Changes to an antibody Fv against a Bacteroidales homeodomain-like protein

The target, a homeodomain-like domain-containing protein from Bacteroidales: MQMNKRIKNILRCYAAGMGIKETASTFHTSRNTVRKYVRLFLSSGKSIDQLLSLSEEQLHEMFVGTESRRR

The starting Fv: VH: QVQLVESGGGVVQPGRSLRLSCAASGFTSSRYADHWVRQAPGKGLEWVAVMIYDVGYTDYVDSVKGRFTISRDNSKNTLYLQMNRLRAEDTAVYYCARSYFRLASGGSSGPTDGLDVWGQGTTVTVSS VL: DIQMTQSPSSLSASVGDRVTITCRASQGISNGLGWYQQKPGKAPKRLIYAANKLQSGVPSRFSGSGSGTEFTLTISSVQPEDFVTYYCLQYYSLLPTFGGGTKVEIK

Backbone model:
């Protein structure tokens, strides 16, 4: 739940034009973590509005359920 | 406006290598994905590879995996396609193309509206 | 992968005819479909995006319809410059795929 909110905010900032380095700094996380979330978002085929409207279960499966399957 | 210009095509024997270049020029304020698309003589368009440089994403059509490598030199604003172990079926006109992301708004359900910009192509002929 | 089946592979028409070209996706792609025109020896040019939105500078005789899995490009009154090849492209996924193409020939 808290992880989903953080992921949403990272992606909201990226979609608004914030760079990977700046986004990682803003959310106190690694660039690789931000890149991972952005790749999953872009692969989803969803707009940012669609992604932000997903249920907590859908977000968990998309971003947390794939954490162990690193790309 | 963005302009894409391919180069590096030529005639080569099977098993040899070529590197294609795609130089981009013009205004680039949007986020984007770069693509290679090819067209064999008298045939349709075939997508070959994609790179999203910002996030380190690449992917390829199955027939070229392990043989082709897409890469980018951002200091030269140039996309590359390294083509190794070339085969006769790789004979084609190769286009580079760019998709702009419209992540906050747009007409399509996904993050892009397709292939926005195309180069004019460079020809690769693989023959004995 | 999402496969695109485009039909017909070729057709003949006279100037002024209404032309219809179809694409079917192997799975739902919402409105993530574009139509491209290619003249011999030239790069493709986008005509339609988001299934039904006309690219700026493209004549209004071109229109797109459909969503999900079935899509149609219509040319309401074919002009001499329209006797070229057309492709659909799904870009719903990061692995875009083209239809097989439709060559529009003058009768």
């Amino acid at each position: 739940m808290q992880m989903n909110k953080r992921i949403k905010n990272i992606l909201r900032c990226y979609a608004a034009g914030m760079g990977i380095k700046e986004t990682a700094s803003t959310f106190h996380t690694s660039r690789n973590t931000v890149r991972k979330y952005v790749r999953l978002f872009l692969s989803s085929g969803k707009s940012i509005d669609q992604l932000l409207s997903l249920s907590e279960e859908q977000l968990h499966e998309m971003f947390v359920g794939t954490e162990s399957r690193r790309r | 406006q963005v302009q894409l210009v391919e180069s590096g095509g030529g005639v080569v024997q099977p098993g040899r290598s070529l590197r294609l270049s795609c130089a981009a020029s013009g205004f680039t304020s949007s986020r984007y994905a770069d693509h290679w698309v090819r067209q064999a003589p008298g045939k349709g368009l075939e997508w070959v590879a994609v790179m999203i440089y910002d996030v380190g994403y690449t992917d390829y059509v199955d027939s070229v995996k392990g043989r082709f490598t897409i890469s980018r030199d951002n200091s030269k604003n140039t996309l590359y396609l390294q083509m190794n172990r070339l085969r006769a079926e790789d004979t084609a006109v190769y286009y580079c193309a760019r998709s702009y992301f419209r992540l906050a708004s747009g007409g399509s359900s996904g993050p892009t509206d397709g292939l926005d910009v195309w180069g004019q192509g460079t020809t690769v002929t693989v023959s004995s | 992968d999402i496969q695109m089946t485009q039909s017909p592979s070729s057709l003949s028409a006279s100037v002024g005819d209404r032309v219809t070209i179809t694409c079917r996706a192997s799975q739902g792609i919402s409105n993530g479909l574009g139509w491209y025109q290619q003249k011999p020896g030239k790069a493709p040019k986008r005509l339609i995006y988001a299934a039904n939105k006309l690219q700026s500078g493209v004549p209004s005789r071109f229109s797109g319809s459909g969503s999900g899995t079935e899509f149609t490009l219509t040319i309401s009154s074919v002009q001499p410059e329209d006797f070229v090849t057309y492709y659909c492209l799904q870009y719903y996924s990061l692995l875009p795929t083209f239809g097989g193409g439709t060559k529009v020939e003058i009768k």

Every structure and effect described here came from computational prediction, and none was measured. Binder residues carry H: or L: for the heavy or light chain, and residues without a prefix belong to the target. Numbering is sequential along each chain, not by an antibody scheme.

The site comprised a helical surface around Tyr14, Ala15, Ile20 and Arg35 to Ser43, flanked by loops at Gly17 to Gly19 and Gly45 to Ser47. At the start, H:Arg31 of CDR-H1 hydrogen-bonded to the backbone of the first loop, CDR-H2 lay along Arg35, Val38 and Arg39, and CDR-H3 covered Tyr14, Ala15, Phe41 and Leu42 before reaching the second loop. The light chain met Leu42 and Ser43 through L:Leu94. Each mutant was built on, and compared with, the best design up to that point, called the working design.

1. The bottom line on H:Asp54 to Glu was improved predicted binding. In CDR-H2, the aspartate had offered only a main-chain hydrogen bond to Arg35. Glutamate kept that, hydrogen-bonded to Tyr14 and rested against Ile20, while H:Arg31 gained a bond to the Tyr14 backbone. The extra methylene probably gave the carboxylate the reach it needed, along with some aliphatic surface for the isoleucine. This became the working design.

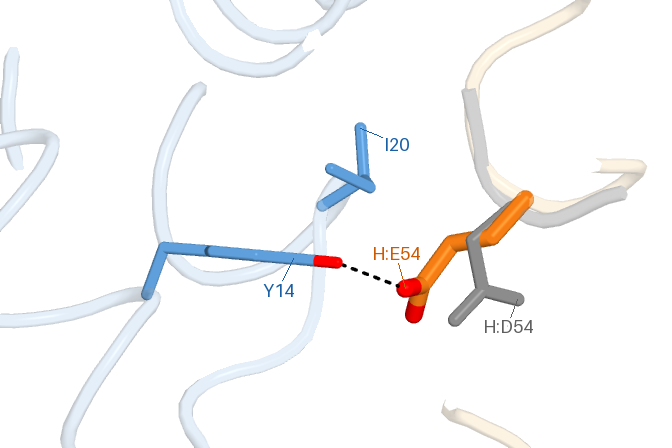
H:Asp54 to Glu beside Tyr14 and Ile20, with the old side chain in gray, the new one in orange and target residues in blue. Throughout, dashed lines are the polar contacts of just the one model drawn; the text follows the consensus of the predictions, so the two can differ.

2. Given H:Ser29 to Phe and H:Leu103 to Ile, the binder was expected to bind better. Position 29, in CDR-H1, had no regular contact with the target in either form. In CDR-H3, isoleucine retained the leucine's contacts with Tyr14, Ala15 and Phe41 and added Ile48. H:Tyr57 also gained Leu42, though H:Arg31 lost its bond to Gly17. The differently branched side chain may have fitted this hydrophobic patch better, but an indirect effect of the phenylalanine could not be excluded. Both changes were kept.

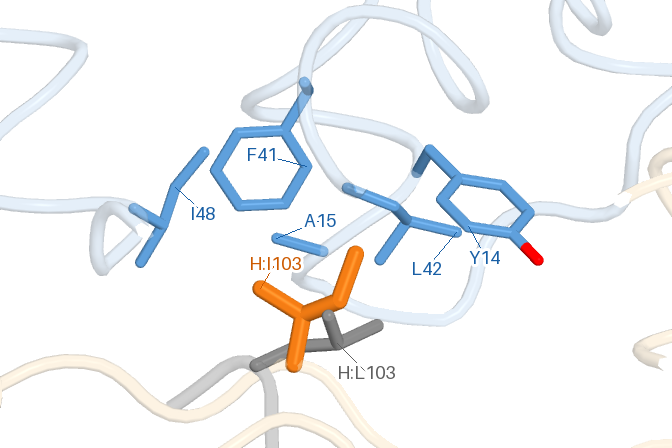
H:Leu103 to Ile among Tyr14, Ala15, Phe41, Leu42 and Ile48.

3. Our model estimated that H:Val55 to Ile with H:Ser105 to Lys sharply diminished binding. The valine, in CDR-H2, had been seated against Arg35, Val38 and Arg39, with a main-chain bond to Arg39, whereas the CDR-H3 serine had only grazed Ile48 and Asp49. The mutant could not be placed reliably on the target, so there were no new contacts to read. A larger beta-branched residue may have crowded the helix, although the lysine could also have been responsible. Neither was kept.

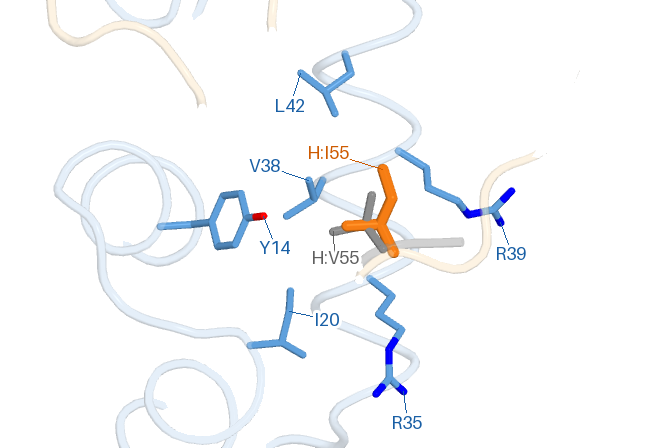
H:Val55 to Ile, shown with Arg35, Val38, Arg39 and neighbouring target residues.

4. With H:Glu54 to Thr and H:Val55 to Ala, predicted affinity fell far below that of the working design. Again no trustworthy complex emerged. Threonine was presumably too short to reproduce the glutamate's bond to Tyr14, and alanine would have filled less of the space against Arg35, Val38 and Arg39. Because both neighbours were trimmed at once, their shares of the loss were unknown, and the mutant was discarded.

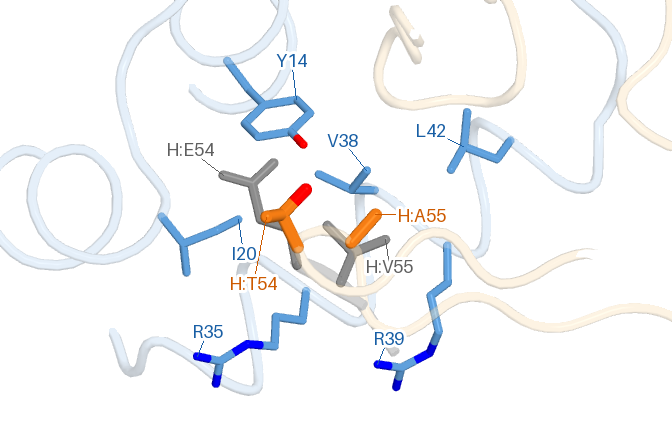
H:Glu54 to Thr and H:Val55 to Ala laid onto the earlier design's pose, near Tyr14, Ile20, Arg35, Val38 and Arg39.

5. For H:Arg31 to Gln with H:Val55 to Ile, the upshot was much poorer predicted binding. The arginine had lain against Tyr14 and hydrogen-bonded to the Met18 backbone, a reach that the shorter, neutral glutamine might not have matched. The binding mode was too uncertain to check this. Isoleucine at 55 had now appeared in two such mutants, which made it a suspect, though it was never tested alone. The working design stayed as it was.

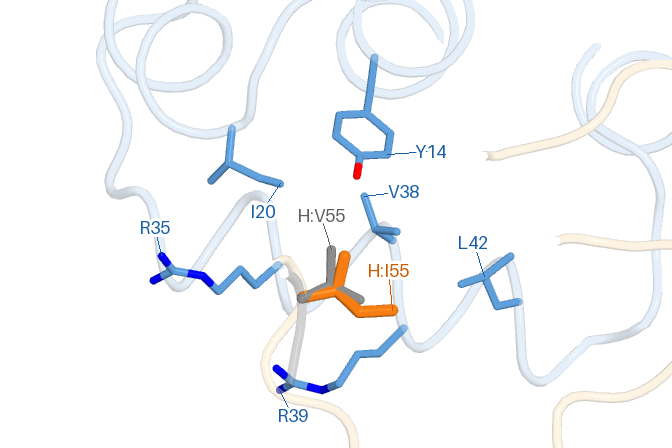
H:Val55 to Ile in the setting of Arg35, Val38, Arg39 and Leu42.

6. A binder carrying H:Ser105 to Thr and H:Pro111 to Val was predicted to bind better. Both lay in CDR-H3. Threonine turned the serine's glancing approach to Ile48 into proper packing, plausibly through its added methyl group, while valine gave up the proline's marginal contact with Leu42. Elsewhere H:Tyr57 gained Ser43 and H:Val55 lost Arg35. The threonine offered the more visible explanation, but removing a proline could also have let the loop settle differently. Both were carried forward.

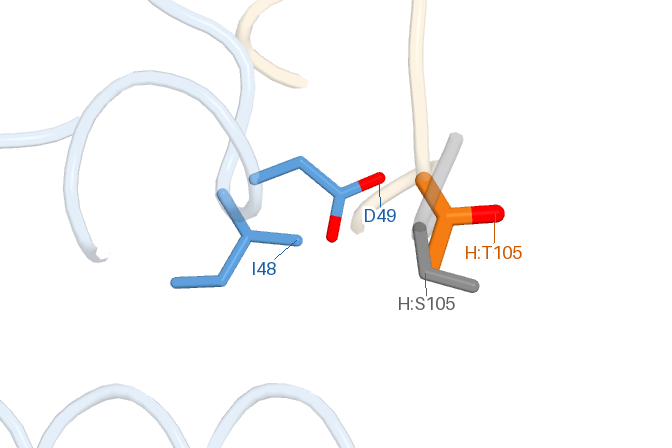
H:Ser105 to Thr next to Ile48 and Asp49.

7. By our model's estimate, L:Ser93 to Thr with L:Leu94 to Thr left binding essentially unchanged. In CDR-L3, position 93 stayed clear of the target, and the smaller threonine at 94 only brushed Leu42, which the leucine had rested against. H:Val55 regained Arg35. Weakening this light-chain contact at no evident cost suggested that it was peripheral. The changes were not adopted.

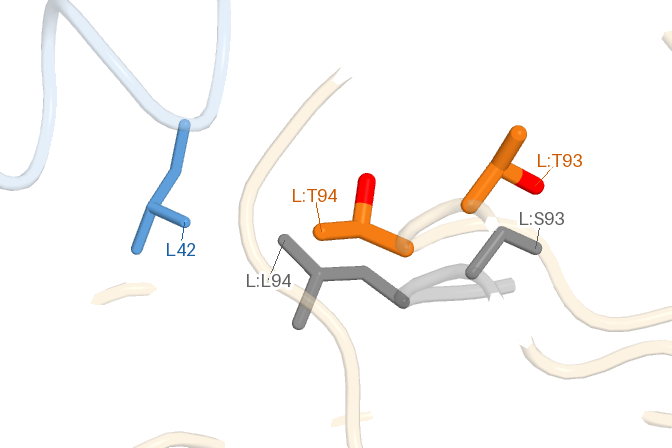
L:Ser93 to Thr and L:Leu94 to Thr, shown with Leu42.

8. In the mutant with H:Arg31 to Ile and H:Asp59 to Leu, computed affinity dropped steeply. The arginine had hydrogen-bonded to the backbones of Tyr14 and Met18 and lain against Tyr14 and Gly17; isoleucine preserved none of this. Position 59, in CDR-H2, was away from the target before and after. Exposed carbonyls at the end of a helix suit a long, positively charged donor, so losing the arginine was the likelier cause, though the leucine may have contributed. Both were dropped.

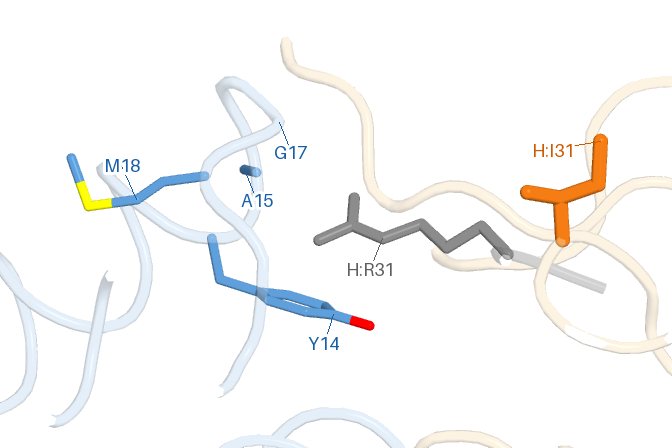
H:Arg31 to Ile near Tyr14, Ala15, Gly17 and Met18.

9. The verdict on H:Glu54 to Tyr was far poorer predicted binding. No dependable arrangement of the complex was found, and here a single change was responsible. A bulky, rigid ring probably could not reproduce the way glutamate both bonded to Tyr14 and tucked against Ile20. Together with the shorter aspartate and threonine, this suggested a position particular about length and shape. Glutamate remained.

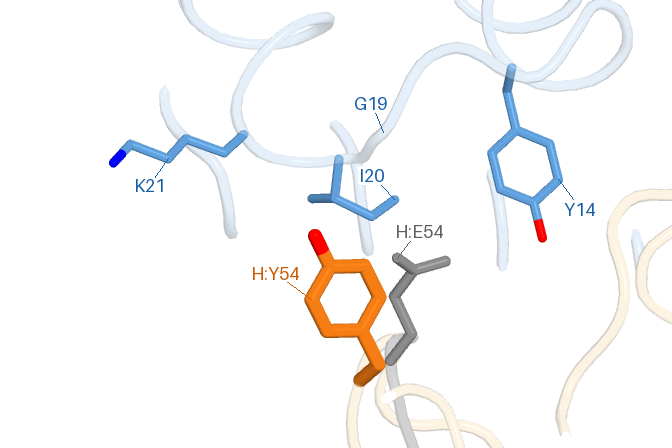
H:Glu54 to Tyr with Tyr14, Gly19, Ile20 and Lys21.

10. Given H:Ile103 to Leu and H:Ser109 to Gly, the binder was expected to bind less well. Leucine still met Tyr14, Ala15 and Phe41, but exchanged Ile48 for Leu42. Further along CDR-H3, the serine had only skimmed Ser47, and glycine formed a main-chain hydrogen bond with the Lys46 backbone. That bond evidently did not rescue the pair. The result agreed with mutant 2 in favoring isoleucine, although glycine's flexibility may have carried its own cost. Neither change was retained.

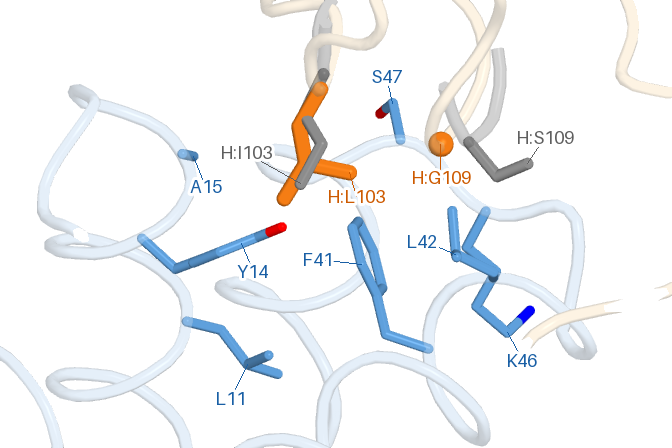
H:Ile103 to Leu and H:Ser109 to Gly, with Tyr14, Ala15, Phe41, Leu42, Lys46 and Ser47.

11. Our model estimated that H:Ala104 to Gly with L:Pro96 to Leu boosted binding. Neither site did much directly: the CDR-H3 alanine had grazed Ile48, glycine grazed Ala15 and Ile48, and position 96 in CDR-L3 stayed off the target. Around them, H:Arg102 gained a bond to the Ala15 backbone and H:Val55 regained Arg35. H:Arg31 traded its backbone bond with Tyr14 for one with Gly17, against which it no longer packed, and H:Ile103 lost Ile48. Either change might have let CDR-H3 reseat itself, but the contacts did not settle the cause. This became the working design.

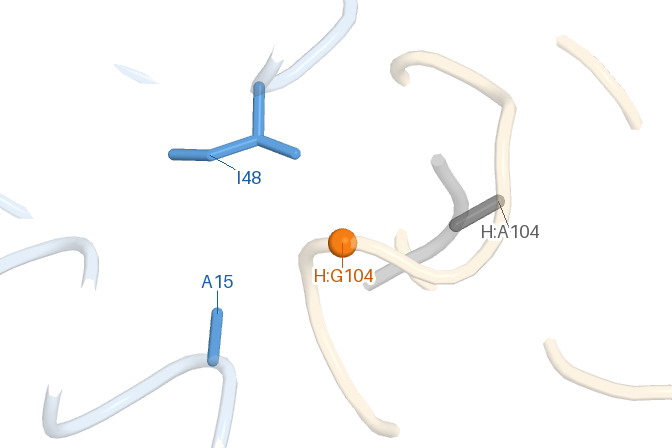
H:Ala104 to Gly beside Ala15 and Ile48.

12. With H:Phe101 to Met and H:Ile103 to Asp, predicted affinity decreased greatly. The binder shifted on the target. Methionine kept the phenylalanine's contact with Leu42 but not with Tyr14, and aspartate left the Tyr14, Ala15 and Phe41 patch to hover near Ala15 to Gly17. H:Glu54 lost its hold on Tyr14 and H:Arg102 its bond to Ala15, despite new contacts from H:Arg31 and L:Leu94. The cost of burying a carboxylate in a hydrophobic patch, perhaps compounded by losing the ring, was the natural explanation. The mutant was set aside.

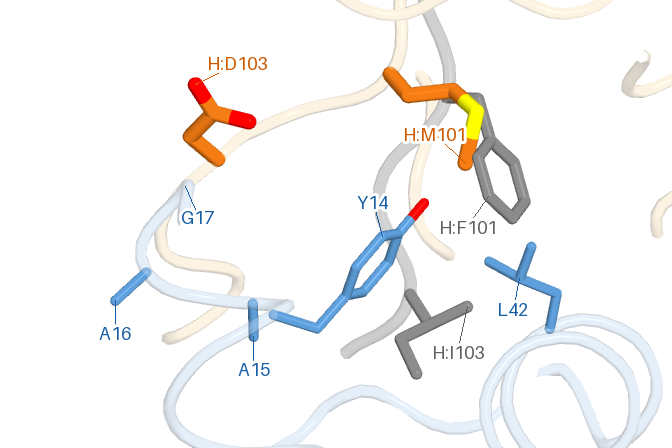
H:Phe101 to Met and H:Ile103 to Asp, with the old binder laid onto the new pose, near Tyr14, Ala15, Ala16, Gly17 and Leu42.

13. The net result of H:Val55 to Met with H:Arg102 to Gln was poorer predicted binding. Methionine kept the main-chain bond to Arg39 and the contacts with Arg35 and Val38, but its side chain left Arg39 for Tyr14 and Ile20, while H:Glu54 ceased to lie against Tyr14. A flexible, longer residue could thus be accommodated, though possibly at its neighbour's expense. In CDR-H3, glutamine lost the arginine's bonds to the Ala15 and Ala16 backbone. Either effect could have explained the decline, and neither change was kept.

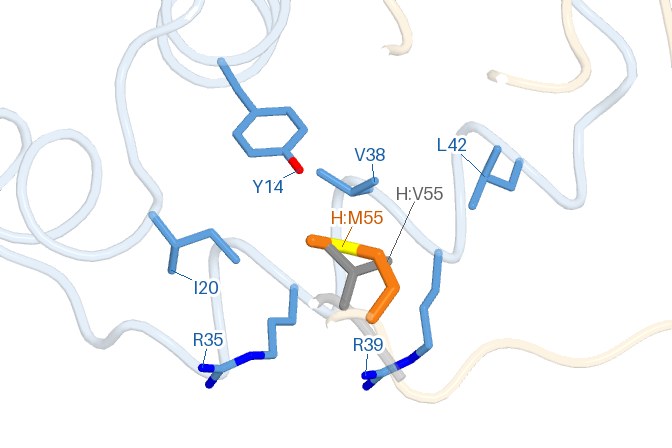
H:Val55 to Met among Tyr14, Ile20, Arg35, Val38 and Arg39.

14. A binder carrying H:Gly107 to Glu and H:Ser108 to Thr was predicted to bind worse. At 107 in CDR-H3, glutamate merely skirted Ser47 and Ile48, as glycine had. Threonine stayed against Lys46 but lost the serine's packing and hydrogen bond at Gly45. H:Arg102 also lost its bond to Ala16, although H:Arg31 and L:Leu94 gained contacts. This stretch may have needed small residues to lie close along the target's loop. Both changes were discarded.

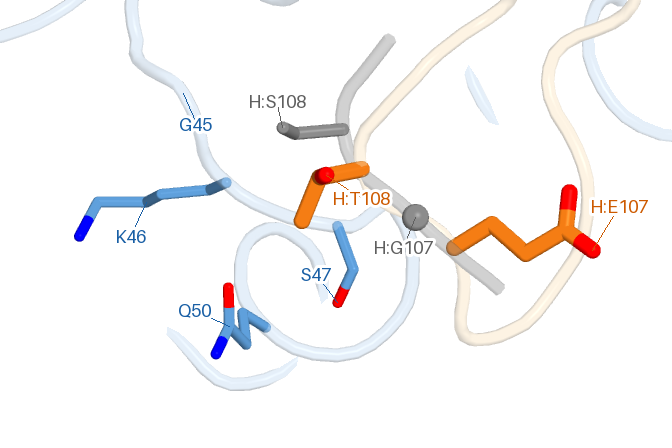
H:Gly107 to Glu and H:Ser108 to Thr alongside Gly45, Lys46, Ser47 and Gln50.

15. Our model estimated that H:Ile103 to Phe with H:Gly106 to Tyr diminished binding. Phenylalanine kept the isoleucine's partners and extended to Leu11, Val38, Leu42 and Ile48, while tyrosine lost the glycine's faint contact with Ser47. H:Val55 and L:Leu94 picked up contacts, but H:Phe101 lost Tyr14, H:Arg102 its bond to Ala15, and H:Val55 its contact with Arg35. The ring may have filled the patch by displacing its neighbours, or replacing the glycine may have strained CDR-H3. Neither was adopted.

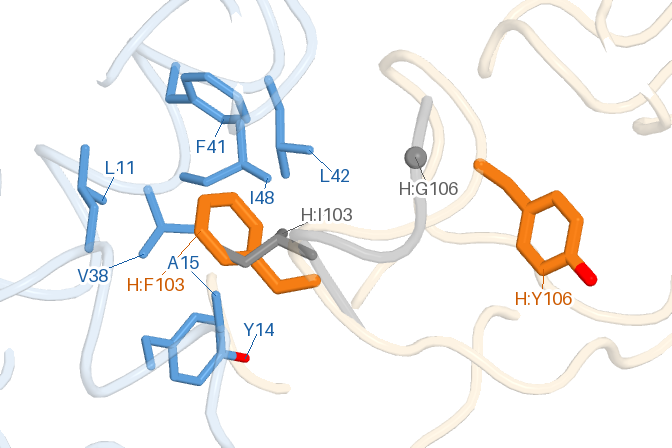
H:Ile103 to Phe and H:Gly106 to Tyr, with Leu11, Tyr14, Ala15, Val38, Phe41, Leu42 and Ile48.

Mutant 11 was the best design overall, with a confidently modelled interface and far better predicted binding than the start. It carried H:Ser29 to Phe, H:Asp54 to Glu, H:Leu103 to Ile, H:Ala104 to Gly, H:Ser105 to Thr, H:Pro111 to Val and L:Pro96 to Leu.

Its sequence: VH: QVQLVESGGGVVQPGRSLRLSCAASGFTFSRYADHWVRQAPGKGLEWVAVMIYEVGYTDYVDSVKGRFTISRDNSKNTLYLQMNRLRAEDTAVYYCARSYFRIGTGGSSGVTDGLDVWGQGTTVTVSS VL: DIQMTQSPSSLSASVGDRVTITCRASQGISNGLGWYQQKPGKAPKRLIYAANKLQSGVPSRFSGSGSGTEFTLTISSVQPEDFVTYYCLQYYSLLLTFGGGTKVEIK

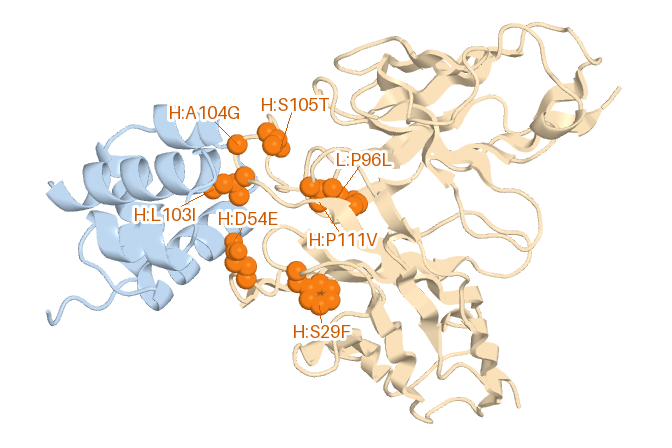
The whole final complex, with the target in pale blue, the binder in pale orange and side chains that differ from the start as orange spheres.

Against this target, the predictions favored a heavy-chain interface built around a hydrophobic centre: H:Ile103 on Tyr14, Ala15 and Phe41, and H:Phe101 on Tyr14 and Leu42. Beside it they favored a compact H:Val55 against Arg35, Val38 and Arg39, with H:Tyr57 covering Arg39, Leu42 and Ser43. The clearest preference, and the only one isolated by single changes, was for H:Glu54, long enough to bond to Tyr14 and slim enough to lie against Ile20. At the edges they favored donors to exposed backbone: arginines at H:31 and H:102 for Ala15 to Gly17, and a small serine at H:108 for Gly45.

The predictions argued against a shorter or aromatic residue at H:54 and, with the caution due to paired changes, against replacing H:Val55 or either arginine, putting a charge or a ring at H:103, and adding bulk at H:106 to H:108. Broader contact by one side chain did not ensure better predicted binding when its neighbours lost their hold.